User: The target is a DUF6924 domain-containing protein from an unclassified Siphonobacter.

Target sequence: MATIPETEFPLILRTDFSNNDLVNMLYEEALKGNQEDEYTPYVEVLNDQSFEGFTPQDLLKLIPKDYAHNFMFILDSLTIQHPEHPFICLSLSEFTFGETLRFIPKELYILESNLFTANMLFEEFIDKTDIDGIFRATGWYS

Starting nanobody, numbered sequentially like the target: QVQLQESGGGLVQAGGSLRLSCAASGNIFGFLWMGWYRQAPGKEREFVAAIKSSDSTNYADSVKGRFTISRDNAKNTVYLQMNSLKPEDTAVYYCASESITYWGQGTQVTVSS

The two are predicted to dock like this:
């Protein structure tokens, strides 16, 4: 039976196990952070095949009571299939519990840092997604 | 479980109109972002239109001026009004929510010349 572990840092949880080489490359890209600001995101990768094919809804049913993190990241089948490989950010915060957004791997640190510190709310990121529903931090640094 | 059900597709002559509906159900509230994609046979699924909770709307260039997205929050439903339809609009139209995390089963739109 699959269980979501208590961890020191928010998870990147994998649900598609069809392409290990690509997934490892995507983890490297997502975990690079911002080299200019010397920021590396504080996340833990969970590669447990028992989560194969789980949706965010399935994962919400498994969140422990009093879970420490207000979000998690998910690598799913669309992450593998889409040309830009967007991860999911799943909100575990009270007011947006279960809401998701898609984001490209290199921008993971923006989500992690701002959601971890509560500097931004989850719905603010939805508001800043590109027209197609993917957050790319377009205009973020301008 | 979130379910998205599209309706309103069908066969229409070029220059005609159709209105698609996407009703959302389940215990998830994905109305921060709702959108439409479409897929013609043998082609990649492509973005059509989206609406955010702020009522900000966005359109692919190929449909701008002809299609209008709107929402009815009381009914948890998003609409796509498609005017001046062209044969190249023929596709299966998919509703998506929560920044393309959840998808409907699709509704066929066929535009005859």
């Amino acid at each position: 039976m699959a269980t979501i572990p208590e961890t020191e840092f928010p998870l990147i949880l994998r649900t598609d196990f069809s392409n290990n080489d690509l997934v490892n490359m995507l983890y490297e890209e997502a975990l690079k952070g911002n080299q200019e600001d010397e920021y590396t995101p504080y996340v833990e990768v969970l590669n447990d095949q028992s989560f194969e094919g789980f949706t965010p809804q399935d994962l919400l049913k498994l969140i422990p009571k009093d879970y420490a993190h207000n979000f998690m990241f998910i690598l799913d089948s669309l992450t593998i299939q889409h040309p830009e490989h967007p991860f999911i950010c799943l909100s575990l915060s009270e007011f947006t519990f279960g809401e998701t957004l898609r984001f490209i791997p290199k921008e993971l640190y923006i989500l992690e840092s701002n959601l971890f510190t509560a500097n931004m709310l989850f719905e603010e990121f939805i508001d800043k997604t590109d027209i197609d529903g993917i957050f790319r931090a377009t205009g973020w640094y301008s | 479980q979130v379910q998205l059900q599209e309706s309103g597709g069908g066969l229409v002559q070029a220059g005609g109109s159709l209105r698609l509906s996407c009703a959302a159900s389940g215990n998830i509230f994905g109305f921060l972002w709702m959108g439409w994609y479409r897929q013609a046979p043998g082609k990649e699924r492509e973005f059509v239109a989206a609406i955010k909770s702020s009522d900000s709307t966005n359109y692919a260039d190929s449909v701008k001026g002809r299609f209008t997205i709107s929402r009815d929050n009381a009914k948890n439903t998003v609409y796509l009004q498609m005017n001046s339809l062209k044969p190249e609009d023929t596709a299966v139209y998919y509703c998506a929510s929560e920044s393309i995390t959840y998808w409907g089963q699709g509704t066929q739109v066929t535009v005859s010349s």

All structures and binding outcomes here are computed predictions, and none comes from an assay.

In the binder's CDR1, G30 grazes target E99, and in CDR2, N58 rests on target I131. What do G30S and N58Y do together?

Model: They are predicted to stabilize the complex, and this variant becomes the parent sequence. S30 hydrogen-bonds to target E99, Y58 stays on I131, and binder W33 gains a hydrogen bond to the I131 backbone. The added hydroxyl or the broader ring could each help, so neither swap takes sole credit.

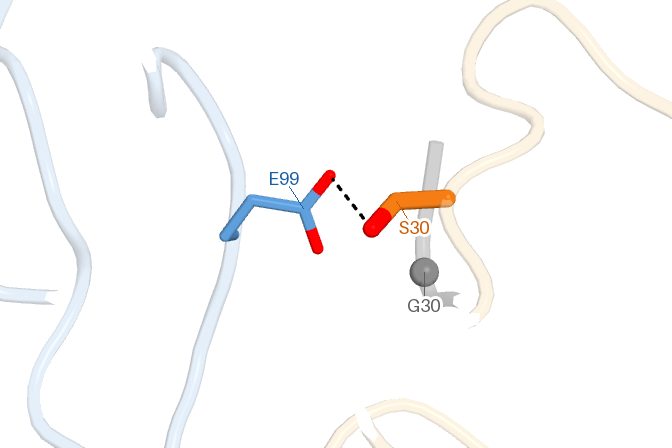
G30S beside target E99, with the old side chain in gray, the new in orange and the target in blue. Here and below, any dashes link polar atoms that lie close in one sampled model; the text goes by what most predictions agree on, which may be fewer bonds.

User: Binder S99, in CDR3, lies against target L101 and G133. What about S99V?

Model: It is predicted to be severely damaging and is dropped. No reliable binding pose emerges, perhaps because a branched side chain needs more room than this spot offers.

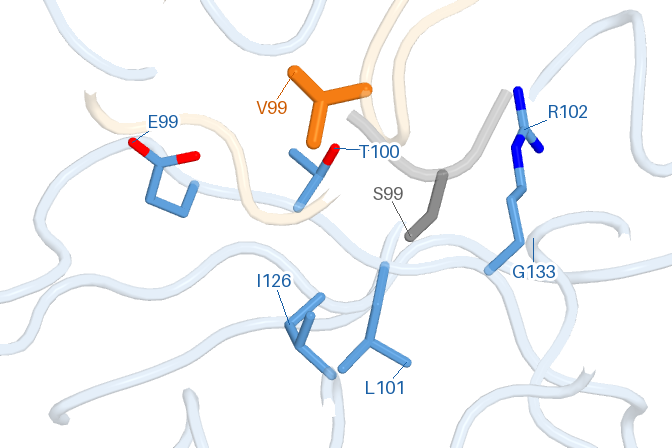
S99V laid onto the parent's pose, near target L101, R102 and G133.

User: Next door, binder I100 packs against target L78, R102 and I134. How does I100L fare?

Model: It is predicted to destabilize the complex greatly, so isoleucine stays. Of those partners, leucine keeps only I134, and binder W33 loses its hydrogen bond to I131. The two side chains are equal in size, so shape probably matters here.

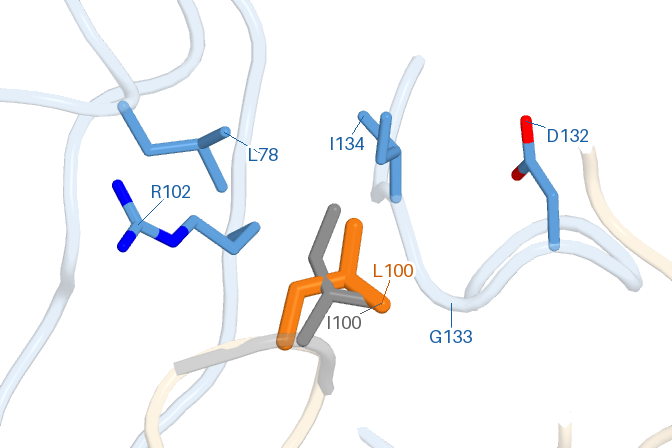
I100L with target L78, R102 and I134.

User: Binder L32, in CDR1, touches target E99 and I126. And L32R?

Model: This swap is predicted to be advantageous and joins the parent sequence. Arginine keeps both contacts and forms a salt bridge with E99, while binder E98 no longer sits close to that like charge. Its long stem likely stands in for leucine as its positive tip pairs with the acid.

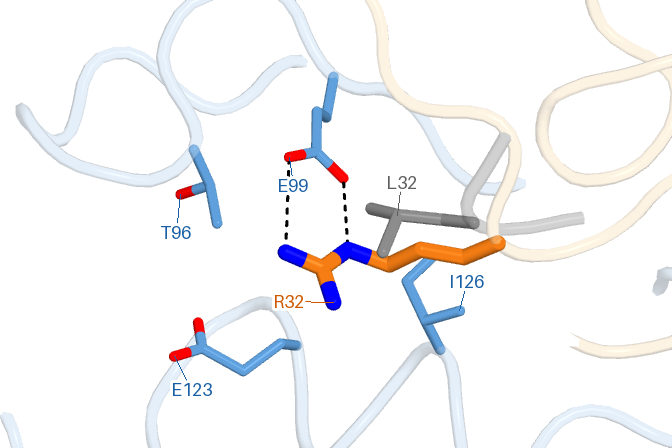
L32R with target E99, E123 and I126.

User: Binder F29, in CDR1, contacts target Q57, L60 and G98. What if F29L is paired with I100L, at the L78, R102 and I134 patch?

Model: The pair is predicted to destabilize the complex and is discarded. L29 has no lasting contact, and L100 touches I134 and makes a backbone hydrogen bond to R102 but misses L78. Given its earlier showing alone, I100L is the likelier cause.

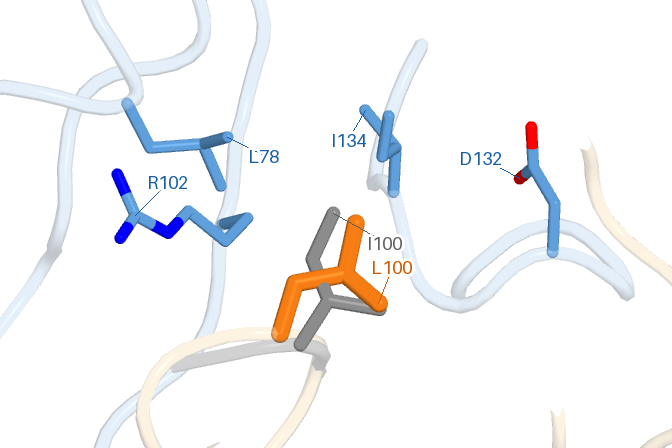
I100L with target L78, R102 and I134.

User: Binder E98, in CDR3, hydrogen-bonds to target T100 through both side chain and backbone. What does E98G do?

Model: It is predicted to stabilize the complex and is carried forward. Only the backbone bond remains, binder S99 regains contact with target G133, and binder S30 loses its bond to E99. The contacts don't explain the gain, though glycine may let the loop settle better or spare it an acid near target E99.

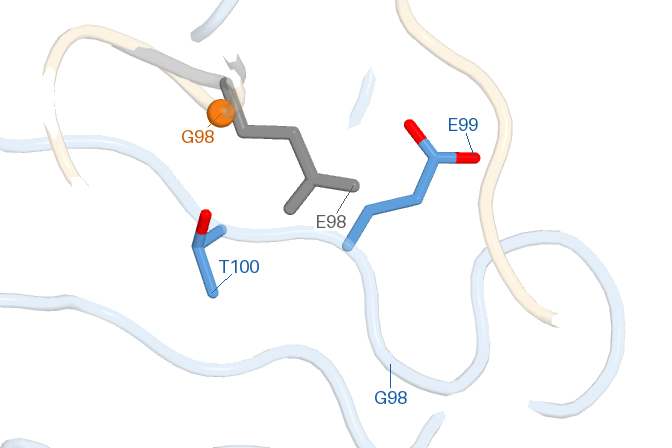
E98G with target G98, E99 and T100.

User: Neither binder I28, in CDR1, nor S54, in CDR2, steadily touches the target. What about I28N with S54R?

Model: They are predicted to be tolerated, with no clear gain, so the parent sequence stands. N28 only brushes target Q57, L60 and F97 through E99, while R54 finds no partner. Both positions seem peripheral.

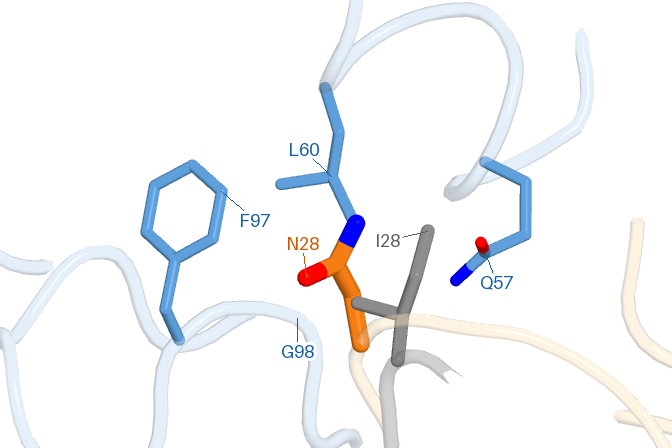
I28N with target Q57, L60, F97 and G98.

User: Binder R32 now pairs with target E99 and touches E123 and I126, while I100 holds L78, R102 and I134. How do R32L and I100G fare together?

Model: The combination is predicted to be highly damaging and is set aside. L32 still packs in the same area but cannot form the salt bridge, and G100 has no stable contact. Both losses probably contribute.

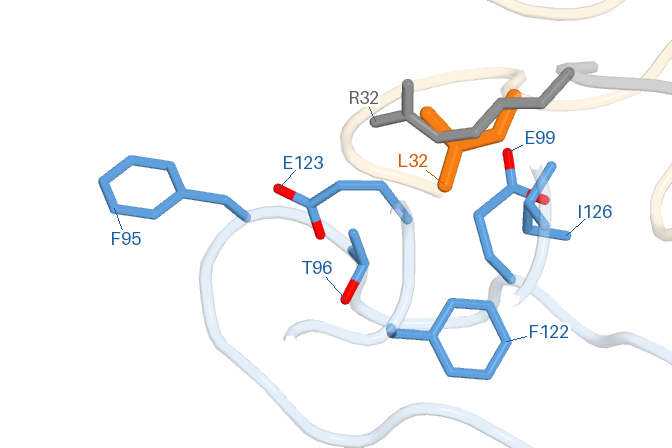
R32L with target T96, E99, F122, E123 and I126.

User: Binder F29 now rests on target G98 and E99, and S54 remains free. What happens with F29L and S54R?

Model: The complex is predicted to be about as stable as before, and neither swap is kept. L29 just skims target F97 and E99, and R54 again makes no steady contact. The phenylalanine ring appears dispensable, at least in this pairing.

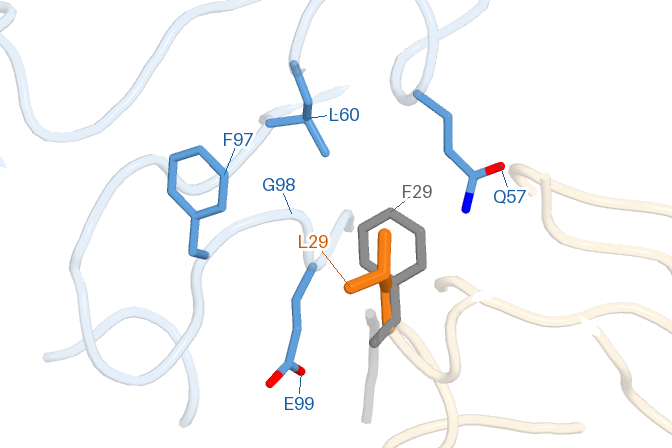
F29L with target F97, G98 and E99.

User: What about R32L alone, at the salt bridge to target E99?

Model: That is predicted to destabilize the complex, so arginine stays. Leucine packs against target E99, F122, E123 and I126, but this apparently cannot replace the charge pair.

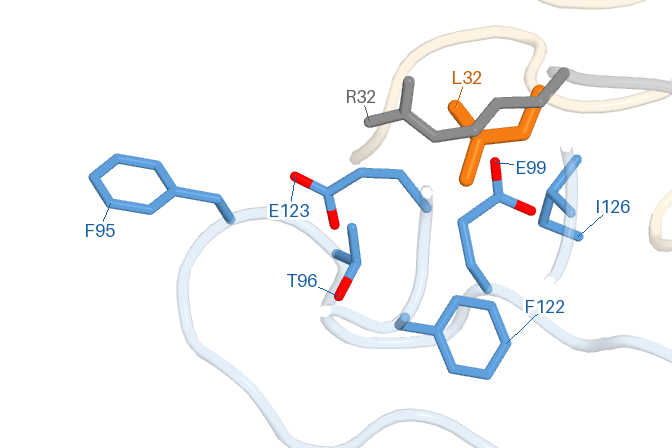
R32L on its own, with target E99, F122, E123 and I126.

User: Binder W33, in CDR1, hydrogen-bonds to the target's I131 backbone and covers D132 and G133. What if W33H comes with I100W, at the L78, R102 and I134 patch?

Model: Heavy damage is predicted, and both are rejected. The model cannot place the binder with confidence. Histidine may cover too little and tryptophan may overfill the patch, but their effects cannot be separated.

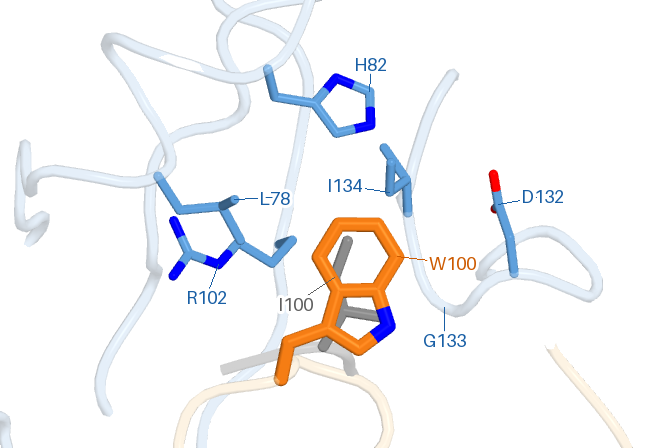
I100W with target L78, H82, R102 and I134.

User: Binder K52, in CDR2, hydrogen-bonds to the backbone of target D127 and T129, and F29 lies on G98 and E99. What do F29H and K52M do?

Model: They are predicted to be damaging, leaving the parent sequence unchanged. H29 only grazes target F97, and M52 leans on I126 without the amine that made those bonds. Since position 29 seemed to accept leucine, losing lysine may matter more, though neither swap is isolated.

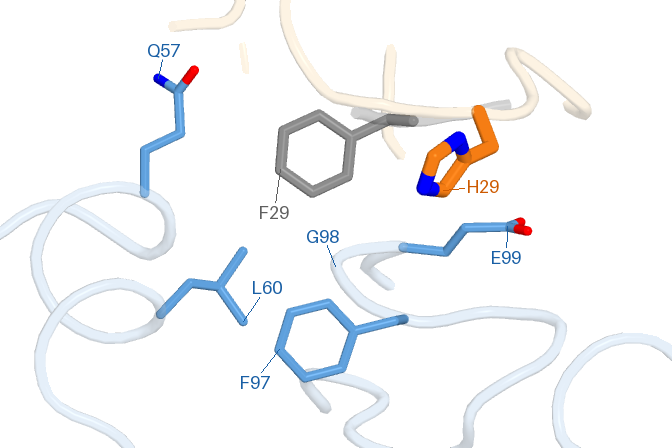
F29H with target F97, G98 and E99.

User: Binder S30 currently has no steady partner, and binder G98 makes a backbone hydrogen bond to target T100. What about S30G with G98E?

Model: This variant is predicted to destabilize the complex and is not adopted. G30 stays unengaged, while E98 restores its side-chain bonds to T100. As in the earlier comparison, glutamate seems to cost more than those bonds return.

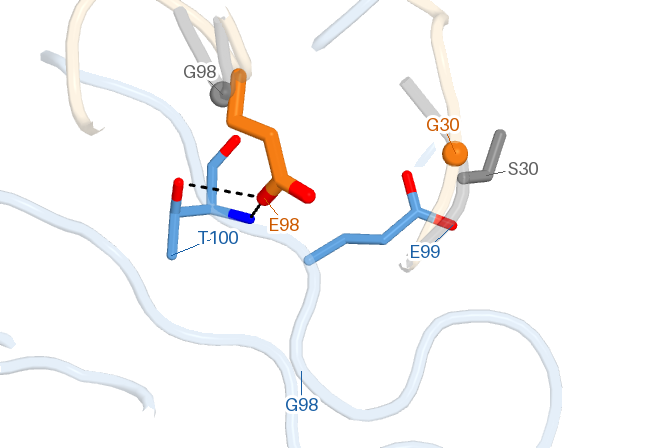
G98E and S30G with target G98, E99 and T100.

User: Binder Y102, in CDR3, lightly touches target P56, Q57 and T100. How does Y102L fare with G98A, at the backbone bond to T100?

Model: The pair is predicted to destabilize the complex sharply and is dropped. A98 keeps the bond, L102 only brushes Q57, and binder F29 loses its hold on target G98 and E99. Even a methyl at position 98 may disturb the loops, or the tyrosine may support them.

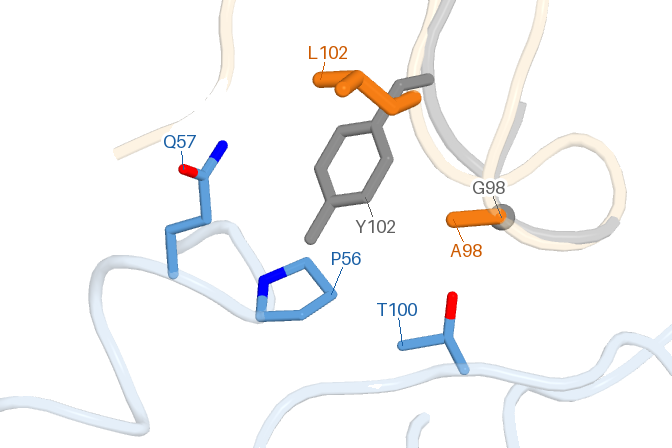
Y102L and G98A with target P56, Q57 and T100.

User: Binder Y58 packs on target I131. What does Y58R do?

Model: It is predicted to be very damaging, so tyrosine is retained. Arginine still touches I131, and binder S99 loses G133, which hardly explains so large an effect. A flat ring plausibly suits this hydrophobic partner better than a flexible, charged chain.

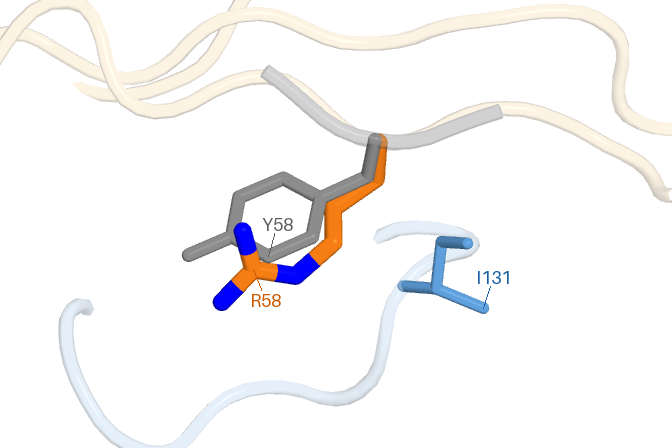
Y58R with target I131.

User: Binder I100 packs on target L78, R102 and I134, with a backbone hydrogen bond to R102. What about I100G alone?

Model: A large loss of stability is predicted, and the swap is discarded. No dependable pose is found, suggesting that this side chain anchors CDR3.

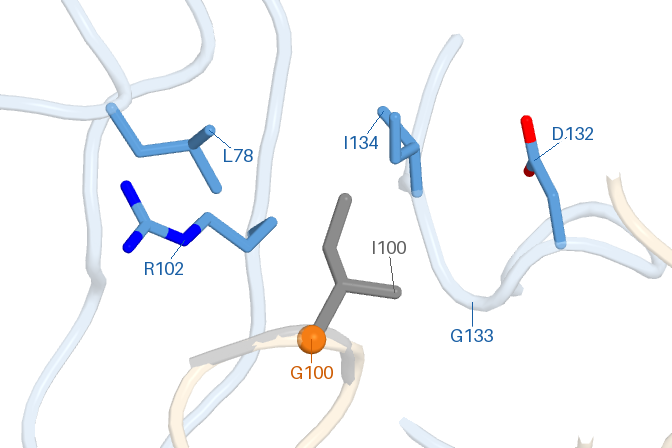
I100G with target L78, R102 and I134.

User: And R32Y, where the binder's arginine pairs with target E99 and touches E123 and I126?

Model: It is predicted to destabilize the complex strongly and is not kept. Tyrosine hydrogen-bonds to E99 and touches I126, but the pose shifts: binder I28 and F31 meet target F95, while Q1 and V2 lose bonding or packing with Q57. A rigid, neutral ring seems a poor substitute for arginine's reach and charge.

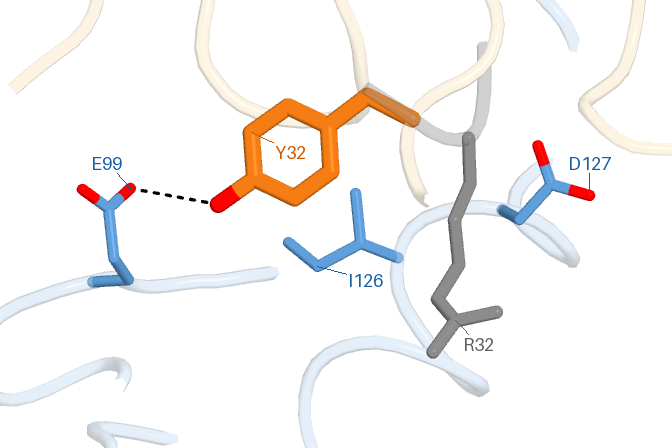
R32Y with target E99, I126 and D127, the old binder laid onto the new pose.

User: Which design is best overall?

Model: The one carrying G30S, L32R, N58Y and E98G. It is predicted to bind far better than the starting nanobody, with a confidently modelled interface.

Final sequence: QVQLQESGGGLVQAGGSLRLSCAASGNIFSFRWMGWYRQAPGKEREFVAAIKSSDSTYYADSVKGRFTISRDNAKNTVYLQMNSLKPEDTAVYYCASGSITYWGQGTQVTVSS

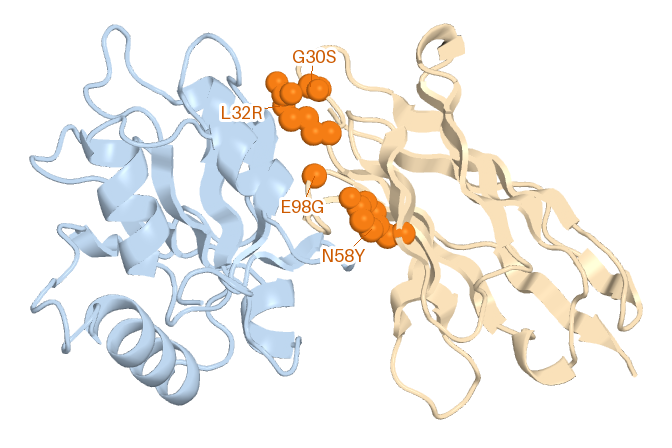
The final complex, with the target pale blue, the binder pale orange and side chains that differ from the start as orange spheres.

User: What does this target want from a binder?

Model: The predictions favor isoleucine at binder position 100, against target L78, R102 and I134, and arginine at 32, paired with target E99. Along the CDR3 stretch beside target T100 and L101, they favor small residues: glycine at 98 and serine at 99.

The target's I131 to G133 segment is met by aromatic binder residues, with Y58 preferred over arginine and W33, Y37 and F47 also in contact. Binder K52 bonds to the target backbone nearby. Of these, Y37 and F47 are never varied, and W33 and K52 change only in pairs, so their importance is less certain. Binder positions 28 and 54 look permissive, and 29 appears to accept leucine.

The predictions argue against leucine or glycine at binder position 100, valine at 99, glutamate at 98, leucine or tyrosine at 32, and arginine at 58.